# Mutating a nanobody against a DUF2442 domain-containing protein

Target, a DUF2442 domain-containing protein from Hyphomicrobiales: MKRPLHILTAEAVIPGVLKVVWSDGYEGIVDIRGLMKAGPVFKPLQDADYFRSVKVDAFGHSIYWGEEYAEDVDFGCDRLREMAEDQAALLAKAS

Starting nanobody: DVQLQASGGGSVQAGGSLRLSCVASQNISSFDYMGWYRQVPGSQRERVALIRGGYTFYAGSVEGRFTISRDNAKNSIYLQMNNLKPEDSAVYYCRANDGLSYWGQGTQVTVSS

Folding the sequences together gives this model.
Amino acid sequence: MKRPLHILTAEAVIPGVLKVVWSDGYEGIVDIRGLMKAGPVFKPLQDADYFRSVKVDAFGHSIYWGEEYAEDVDFGCDRLREMAEDQAALLAKAS
Amino acid sequence: DVQLQASGGGSVQAGGSLRLSCVASQNISSFDYMGWYRQVPGSQRERVALIRGGYTFYAGSVEGRFTISRDNAKNSIYLQMNNLKPEDSAVYYCRANDGLSYWGQGTQVTVSS
């Protein structure tokens, strides 16, 4: 049975910006700096050391910060991939 | 504001079956994933089953006995629990994620030997 798309790695590049690798070989940049200013739930991510502590779910369903199953913030694999592709498309149009 | 309503818990003898239901207040196709989790008092919550884009995951301790399923028309997920064991006794919670996590209230499952 073919396993669906999942996250292999996620790491902070700079505060608010992630590099993410998916199981299909795609590598993308996800900028969440706009979200980090949007409301109080995202405010802890403004701390650079805390942002760097991003984790990938053991089966690659999501990335998260905080304690497993009591996460401060988490992003699902498919939402994160959409963000990466949308942001890459916007940058391509601006160039 | 997402609301999740879990139901279907109860007491059953070992070897028995129960079916849990979780109804969401919005279209569940908008979630990246949904799942069932359980917690025994004094222990950490653990993932039991997860459904994402039609793909399912199970904890090793329940694989082959539990089945997660999804009905988009009813905005619901289910957990069919067969061949229940006393160690399956816990409060069961449903979860949905769309970039933030939403948790239902628990439903108690008690399995007596």
């Amino acid at each position: 049975m073919k396993r669906p798309l999942h996250i292999l790695t996620a790491e902070a590049v700079i505060p608010g910006v992630l590099k993410v690798v998916w199981s299909d070989g795609y590598e993308g940049i996800v900028d969440i700096r706009g979200l980090m200013k949007a409301g109080p739930v995202f405010k802890p991510l403004q701390d650079a050391d805390y942002f760097r502590s991003v984790k990938v779910d053991a089966f690659g369903h999501s990335i998260y910060w905080g304690e497993e199953y009591a996460e401060d913030v988490d992003f699902g694999c498919d939402r994160l991939r959409e963000m990466a592709e949308d942001q890459a498309a916007l940058l391509a149009k601006a160039s | 504001d997402v609301q999740l309503q879990a139901s279907g818990g109860g007491s059953v003898q070992a070897g028995g079956s129960l079916r849990l239901s979780c109804v969401a207040s919005q279209n569940i196709s908008s979630f990246d994933y949904m799942g069932w989790y359980r917690q025994v008092p004094g222990s950490q919550r653990e993932r039991v089953a997860l459904i994402r884009g039609g793909y399912t995951f199970y904890a090793g301790s329940v694989e082959g006995r539990f089945t997660i399923s999804r009905d988009n028309a009813k905005n619901s997920i289910y957990l069919q629990m067969n061949n229940l064991k006393p160690e399956d006794s816990a409060v069961y919670y449903c979860r949905a994620n769309d970039g933030l996590s939403y948790w239902g209230q628990g439903t108690q499952v008690t399995v007596s030997s």

The starting site included the target's N-terminal loop, the loop bearing D57, F59 and H61, a helical patch at V41 and F42, and an acid-rich stretch from Y69 to R79. Numbering runs sequentially along each chain, and residues belong to the nanobody unless marked as the target's.

All structures and effects on binding were computed, not measured. Each trial was built on and compared with the template, the best design up to that point.

## 1. R95→I

In CDR3, R95 formed salt bridges with target E71 and D74. R95→I scored below the template and gave no reliable pose, probably because isoleucine cannot pair with these acids.

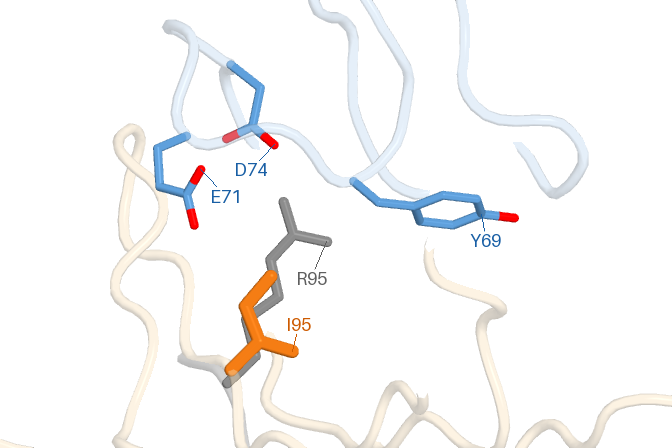
R95→I near target Y69, E71 and D74, with the old side chain gray, the new one orange and target residues blue. The close-ups each come from a single predicted structure, whose polar contacts are dashed; a bond that most other predictions lack is treated as absent in the text.

## 2. R52→Y, Y55→M, F57→Y

In CDR2, R52 formed a salt bridge with target D78, hydrogen-bonded to target H61 and the L5 backbone, and touched target C77. Y55 rested on target P4, and F57 on target H61. Mutating all three was predicted to diminish binding sharply. The pose became uncertain, and no single mutation could be blamed.

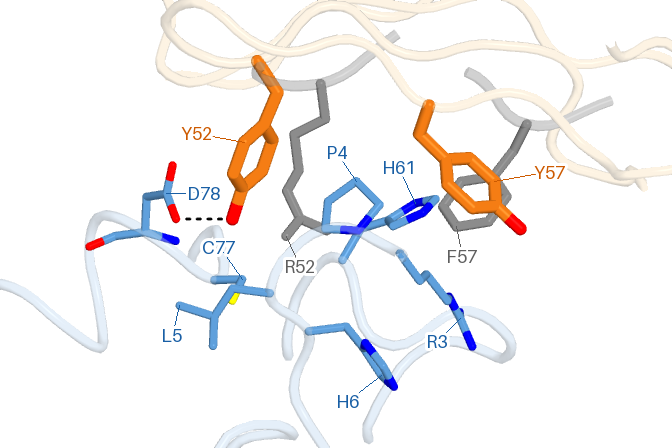
R52→Y and F57→Y near target P4, L5, H61 and D78.

## 3. Y55→W

This trial changed only Y55, the CDR2 contact with target P4. The variant scored above the template and replaced it. W55 covered target M1, R3 and P4, suggesting that the larger ring made better use of the N-terminal loop. Elsewhere, G99 gained a backbone hydrogen bond with target G76, while D32 and Y33 lost contacts.

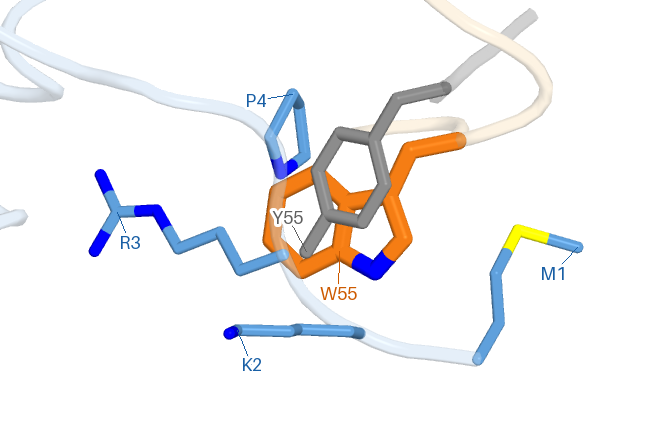
Y55→W beside target M1 to P4.

## 4. S30→R

S30 in CDR1 had no consistent target contact. Arginine here was predicted to diminish binding and was dropped. It only grazed target R79, so it may have added a like charge for little return.

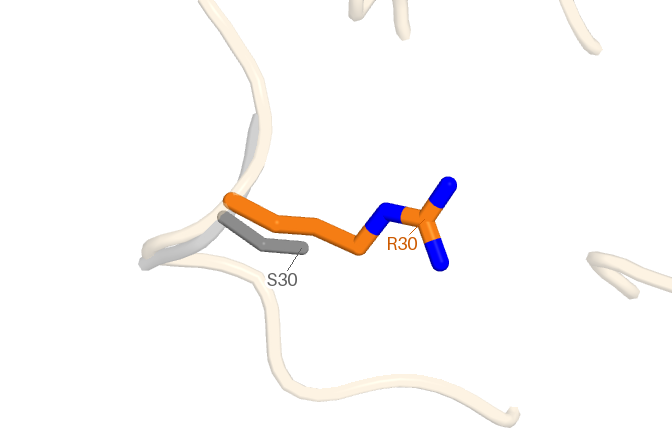
S30→R, with the old binder overlaid on the new pose and no target residue near enough to draw.

## 5. G54→D, G99→I, S101→G

G54 in CDR2 made no lasting contact. In CDR3, G99 bonded backbone to backbone with target G76, and S101 hydrogen-bonded to target D74. Together the mutations were predicted to boost binding, and all were carried forward.

I99 packed against target F42, F75 and R79 and paired with the target backbone at D74 and F75. G101 paired with the backbone of target D72, while D54 still had no steady partner. Hydrophobic packing combined with strand-like pairing plausibly explained the gain, although no mutation was isolated.

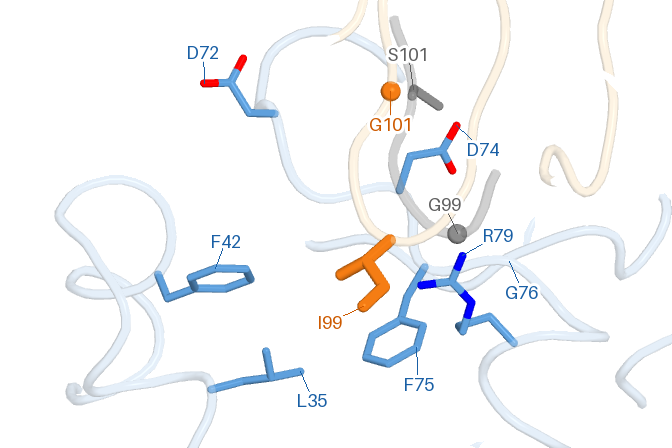
G99→I and S101→G near target F42, D72, D74, F75 and R79.

## 6. L100→W

L100 in CDR3 nestled against target V41, F42, D72 and V73. With tryptophan, the design scored far below the template and could not be placed with confidence. The indole was probably too bulky for this patch.

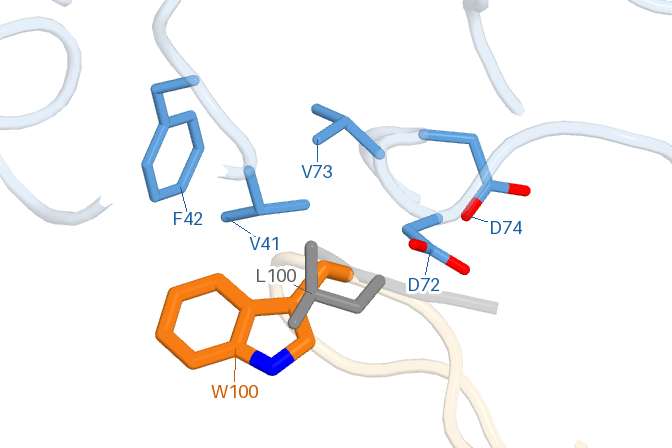
L100→W near target V41, F42, D72 and V73.

## 7. S30→R

The mutation from trial 4 was applied to the newer template, where S30 just brushed target R79. It scored above that template and was kept. The R30 backbone hydrogen-bonded to target R79, and D98 also came to touch that residue, while R47 lost its salt bridge with target D57. Since the new bond used the backbone, the benefit may have been indirect and dependent on the mutations from trial 5.

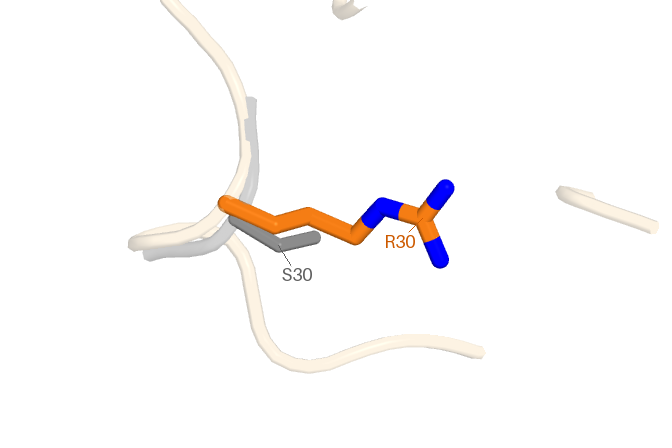
S30→R, with no target residue near enough to draw.

## 8. Y33→N, N97→P, I99→K

Y33 in CDR1 lay against target H61 and hydrogen-bonded to target D74. N97 in CDR3 bonded to the target D74 backbone, and I99 packed against target F42, F75 and R79. The combination scored far below the template.

N33 bonded to the target H61 backbone, P97 touched target G76, and K99 kept only a backbone bond to target D74. Losing the hydrophobic packing at 99 and the hydrogen bonds of Y33 and N97 could each have contributed.

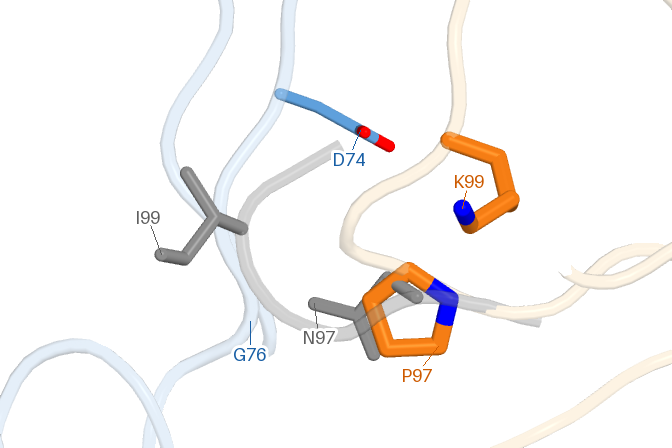
I99→K and N97→P near target D74 and G76, with the old binder overlaid on the new pose.

## 9. F31→L, I99→A

F31 in CDR1 made only glancing contact with target R79, whereas I99 lay firmly against target F42, F75 and R79. Shrinking both was predicted to diminish binding greatly, leaving no dependable pose. Alanine's short reach at 99 was the likelier cause, though it was not tested alone.

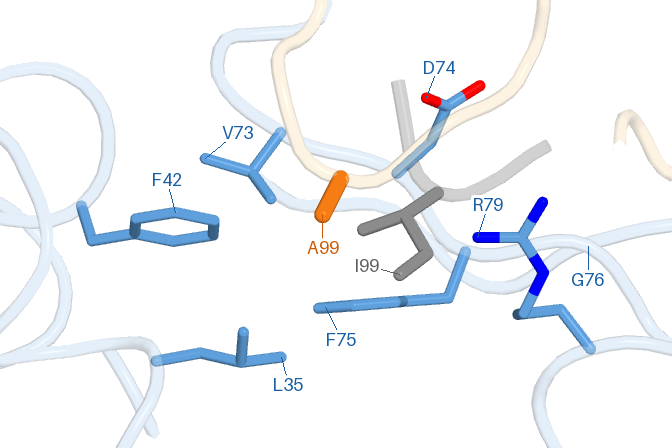
I99→A near target L35, F42, F75 and R79.

## 10. L50→Y, L100→G

L50 in CDR2 touched target F59, and L100 occupied the patch around target V41 and F42. The double mutant fell far below the template in score, with an unresolved pose. Glycine presumably left the patch empty, but the tyrosine may also have interfered.

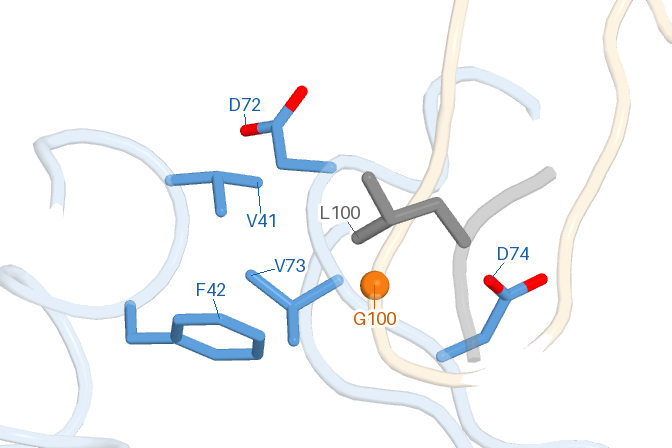
L100→G near target V41, F42, D72 and V73.

## 11. R95→N, G101→I

R95 leaned on target Y69 and formed a salt bridge with target D74, while G101 paired with the target D72 backbone. A large drop in binding was predicted for the pair. I101 kept the backbone bond and added packing on target D72 and D74, but N95 had no stable contact, pointing to the lost salt bridge as a likely cause.

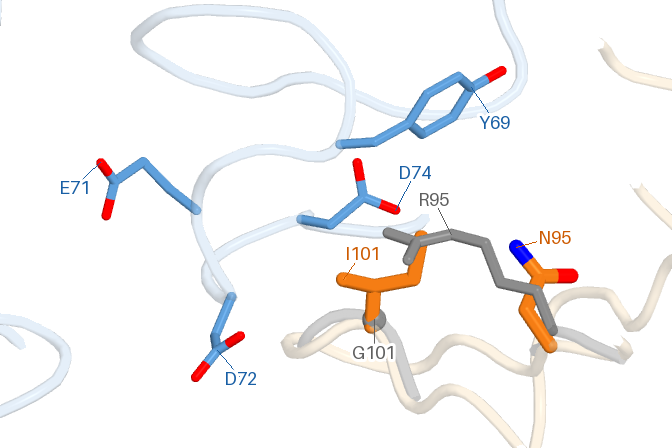
G101→I and R95→N near target Y69, E71, D72 and D74.

## 12. Y33→I

Y33 linked target H61, through packing, with target D74, through a hydrogen bond. Y33→I scored below the template. Isoleucine still touched target H61 but could not bond to the aspartate, which probably accounted for the decline.

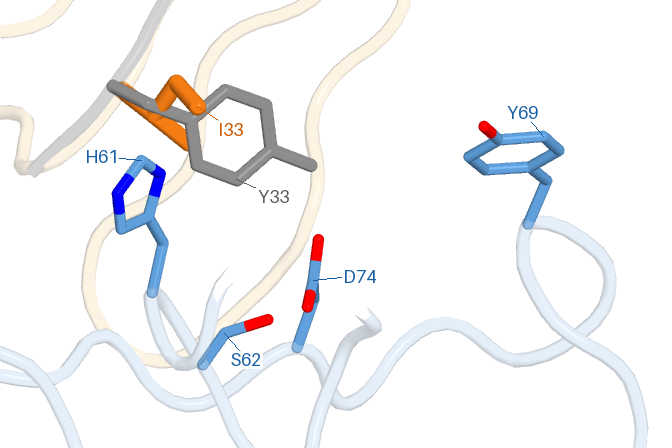
Y33→I near target H61 and D74.

## 13. L50→F, D98→K

L50 contacted target F59, and D98 in CDR3 touched target R79 while pairing with the target G76 backbone. These mutations were predicted to diminish binding substantially. F50 reached target F59 and H61, but W55 lost its contact with target F59. K98 kept the backbone bond and no longer touched target R79. Crowding in CDR2 or charge repulsion at 98 could have been responsible.

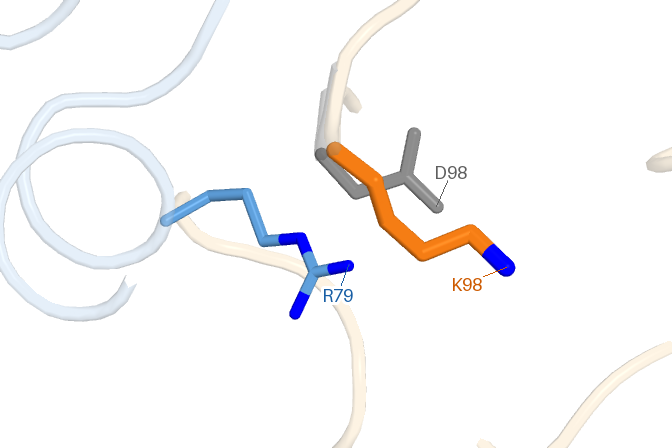
D98→K near target R79.

## 14. D32→F, R52→V

D32 in CDR1 touched target G76, bonded to the target backbone at C77 and D78, and formed a salt bridge with target R79, but sat near the like charge of target D78. R52 bridged to that acid and contacted target P4, L5, H61 and C77. The variant scored above the template and succeeded it.

F32 packed against target H61, C77 and D78, and V52 against target P4 and H61. Nonpolar packing and relief of the repulsion apparently outweighed the lost polar bonds, though only the pair was tested.

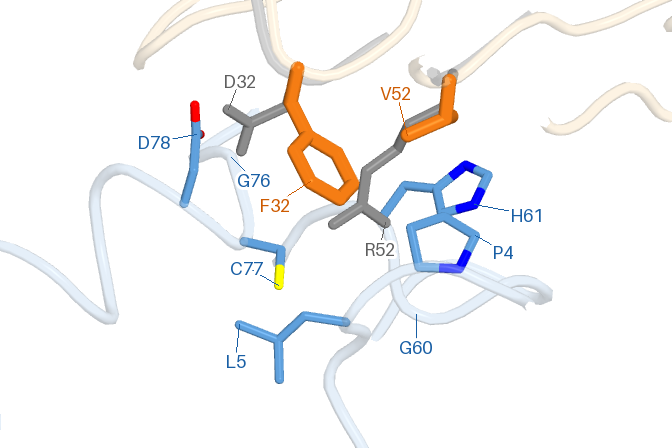
D32→F and R52→V near target P4, H61, C77 and D78.

## 15. N97→D, G101→D

N97 and G101 hydrogen-bonded to the target backbone at D74 and D72, respectively. Aspartate at both positions scored far below the template, and no trustworthy pose emerged. The added negative charges were probably repelled by this acidic stretch.

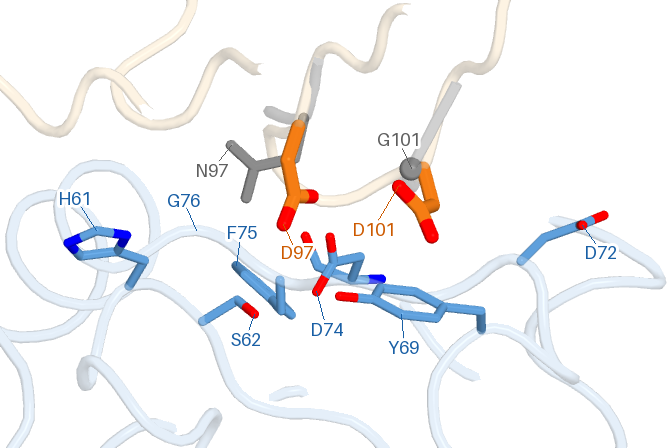
N97→D and G101→D near target D72 and D74, with the variant overlaid on the earlier pose.

## 16. Y33→L, D98→I

Y33 still contacted target H61 and D74, while D98 retained only its backbone bond with target G76. Making both aliphatic was predicted to diminish binding severely, and the pose was ill-defined. Leucine cannot supply the tyrosine's hydrogen bond, but the share due to each mutation was unknown.

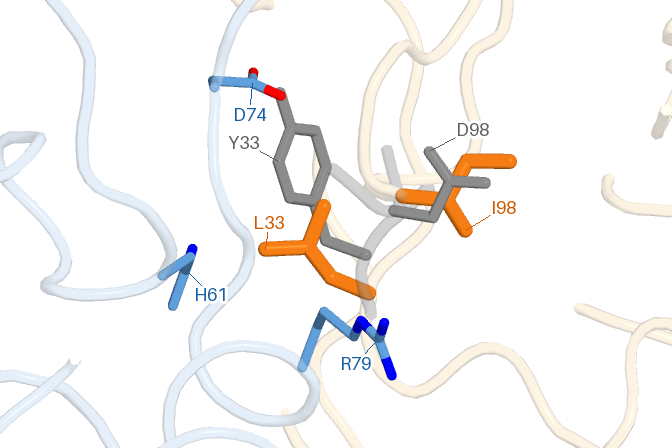
Y33→L and D98→I near target H61, D74 and R79.

## 17. D98→E

This mutation lengthened D98, the backbone partner of target G76, by one methylene. It scored far below the template and yielded no convincing pose. The contacts did not explain this, although aspartate may have helped shape CDR3.

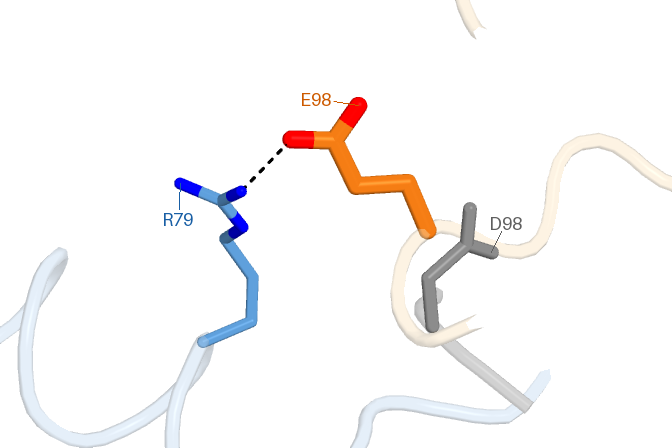
D98→E near target R79.

## 18. R95→N

R95, packed on target Y69 and paired with target D74, was mutated alone. Predicted binding diminished steeply, and the model found no secure placement. Together with trials 1 and 11, this suggested that the position needed a long, positive side chain.

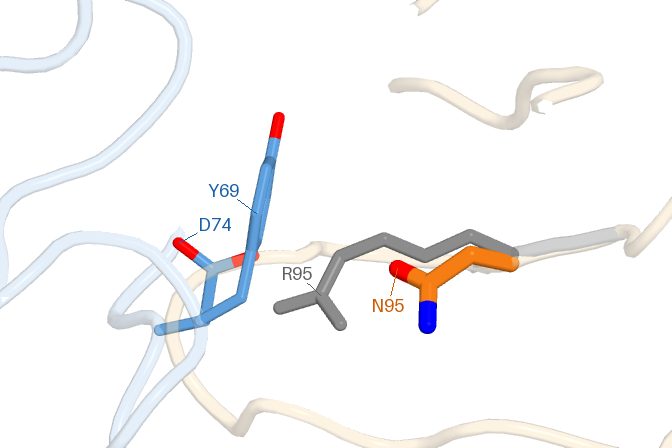
R95→N near target Y69 and D74, with the variant overlaid on the earlier pose.

## 19. Y33→F

This mutation removed only the hydroxyl of Y33, which packed on target H61 and bonded to target D74. It scored below the template. F33 kept the packing but not the bond, and Y37 also lost its hydrogen bond to target Y69. As in trial 12, packing alone seemed insufficient.

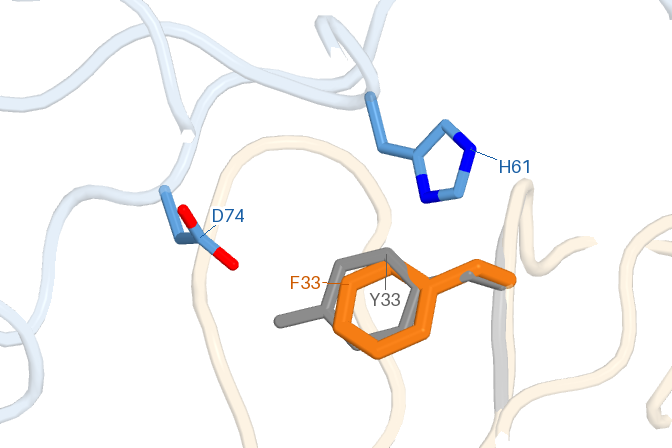
Y33→F near target H61 and D74.

## Final design and target preferences

The best design came from trial 14 and carried S30→R, D32→F, R52→V, G54→D, Y55→W, G99→I and S101→G. It scored far above the starting nanobody, with a confidently predicted interface.

Final sequence: DVQLQASGGGSVQAGGSLRLSCVASQNISRFFYMGWYRQVPGSQRERVALIVGDWTFYAGSVEGRFTISRDNAKNSIYLQMNNLKPEDSAVYYCRANDILGYWGQGTQVTVSS

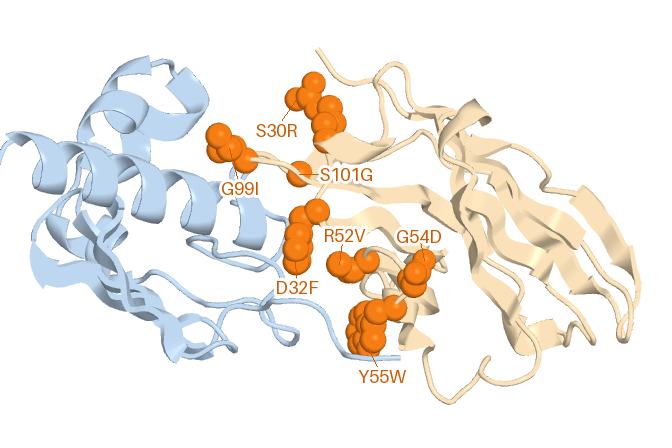
The final complex, with the target pale blue, the binder pale orange and side chains that differ from the start as orange spheres.

The predictions favored a CDR3 whose backbone paired with target D72 to G76, with medium-sized hydrophobic side chains, I99 and L100, against target V41, F42 and F75. Target D74 was best served by a positive charge at 95 and a tyrosine hydroxyl at 33, with N97 bonding to its backbone. Around target P4, F59 and H61, the models preferred nonpolar surface from W55 and the F32 and V52 pair. Framework residues Y37, R47 and W103 contacted target Y69 but were never varied, and R30 helped only in the later template.

The predictions argued against neutralizing R95, removing the Y33 hydroxyl, putting tryptophan at 100 or even lengthening D98. Small or charged residues at 99, glycine at 100, aromatics at 50 and acids at 97 and 101 also appeared unfavorable, but were tested only alongside other mutations.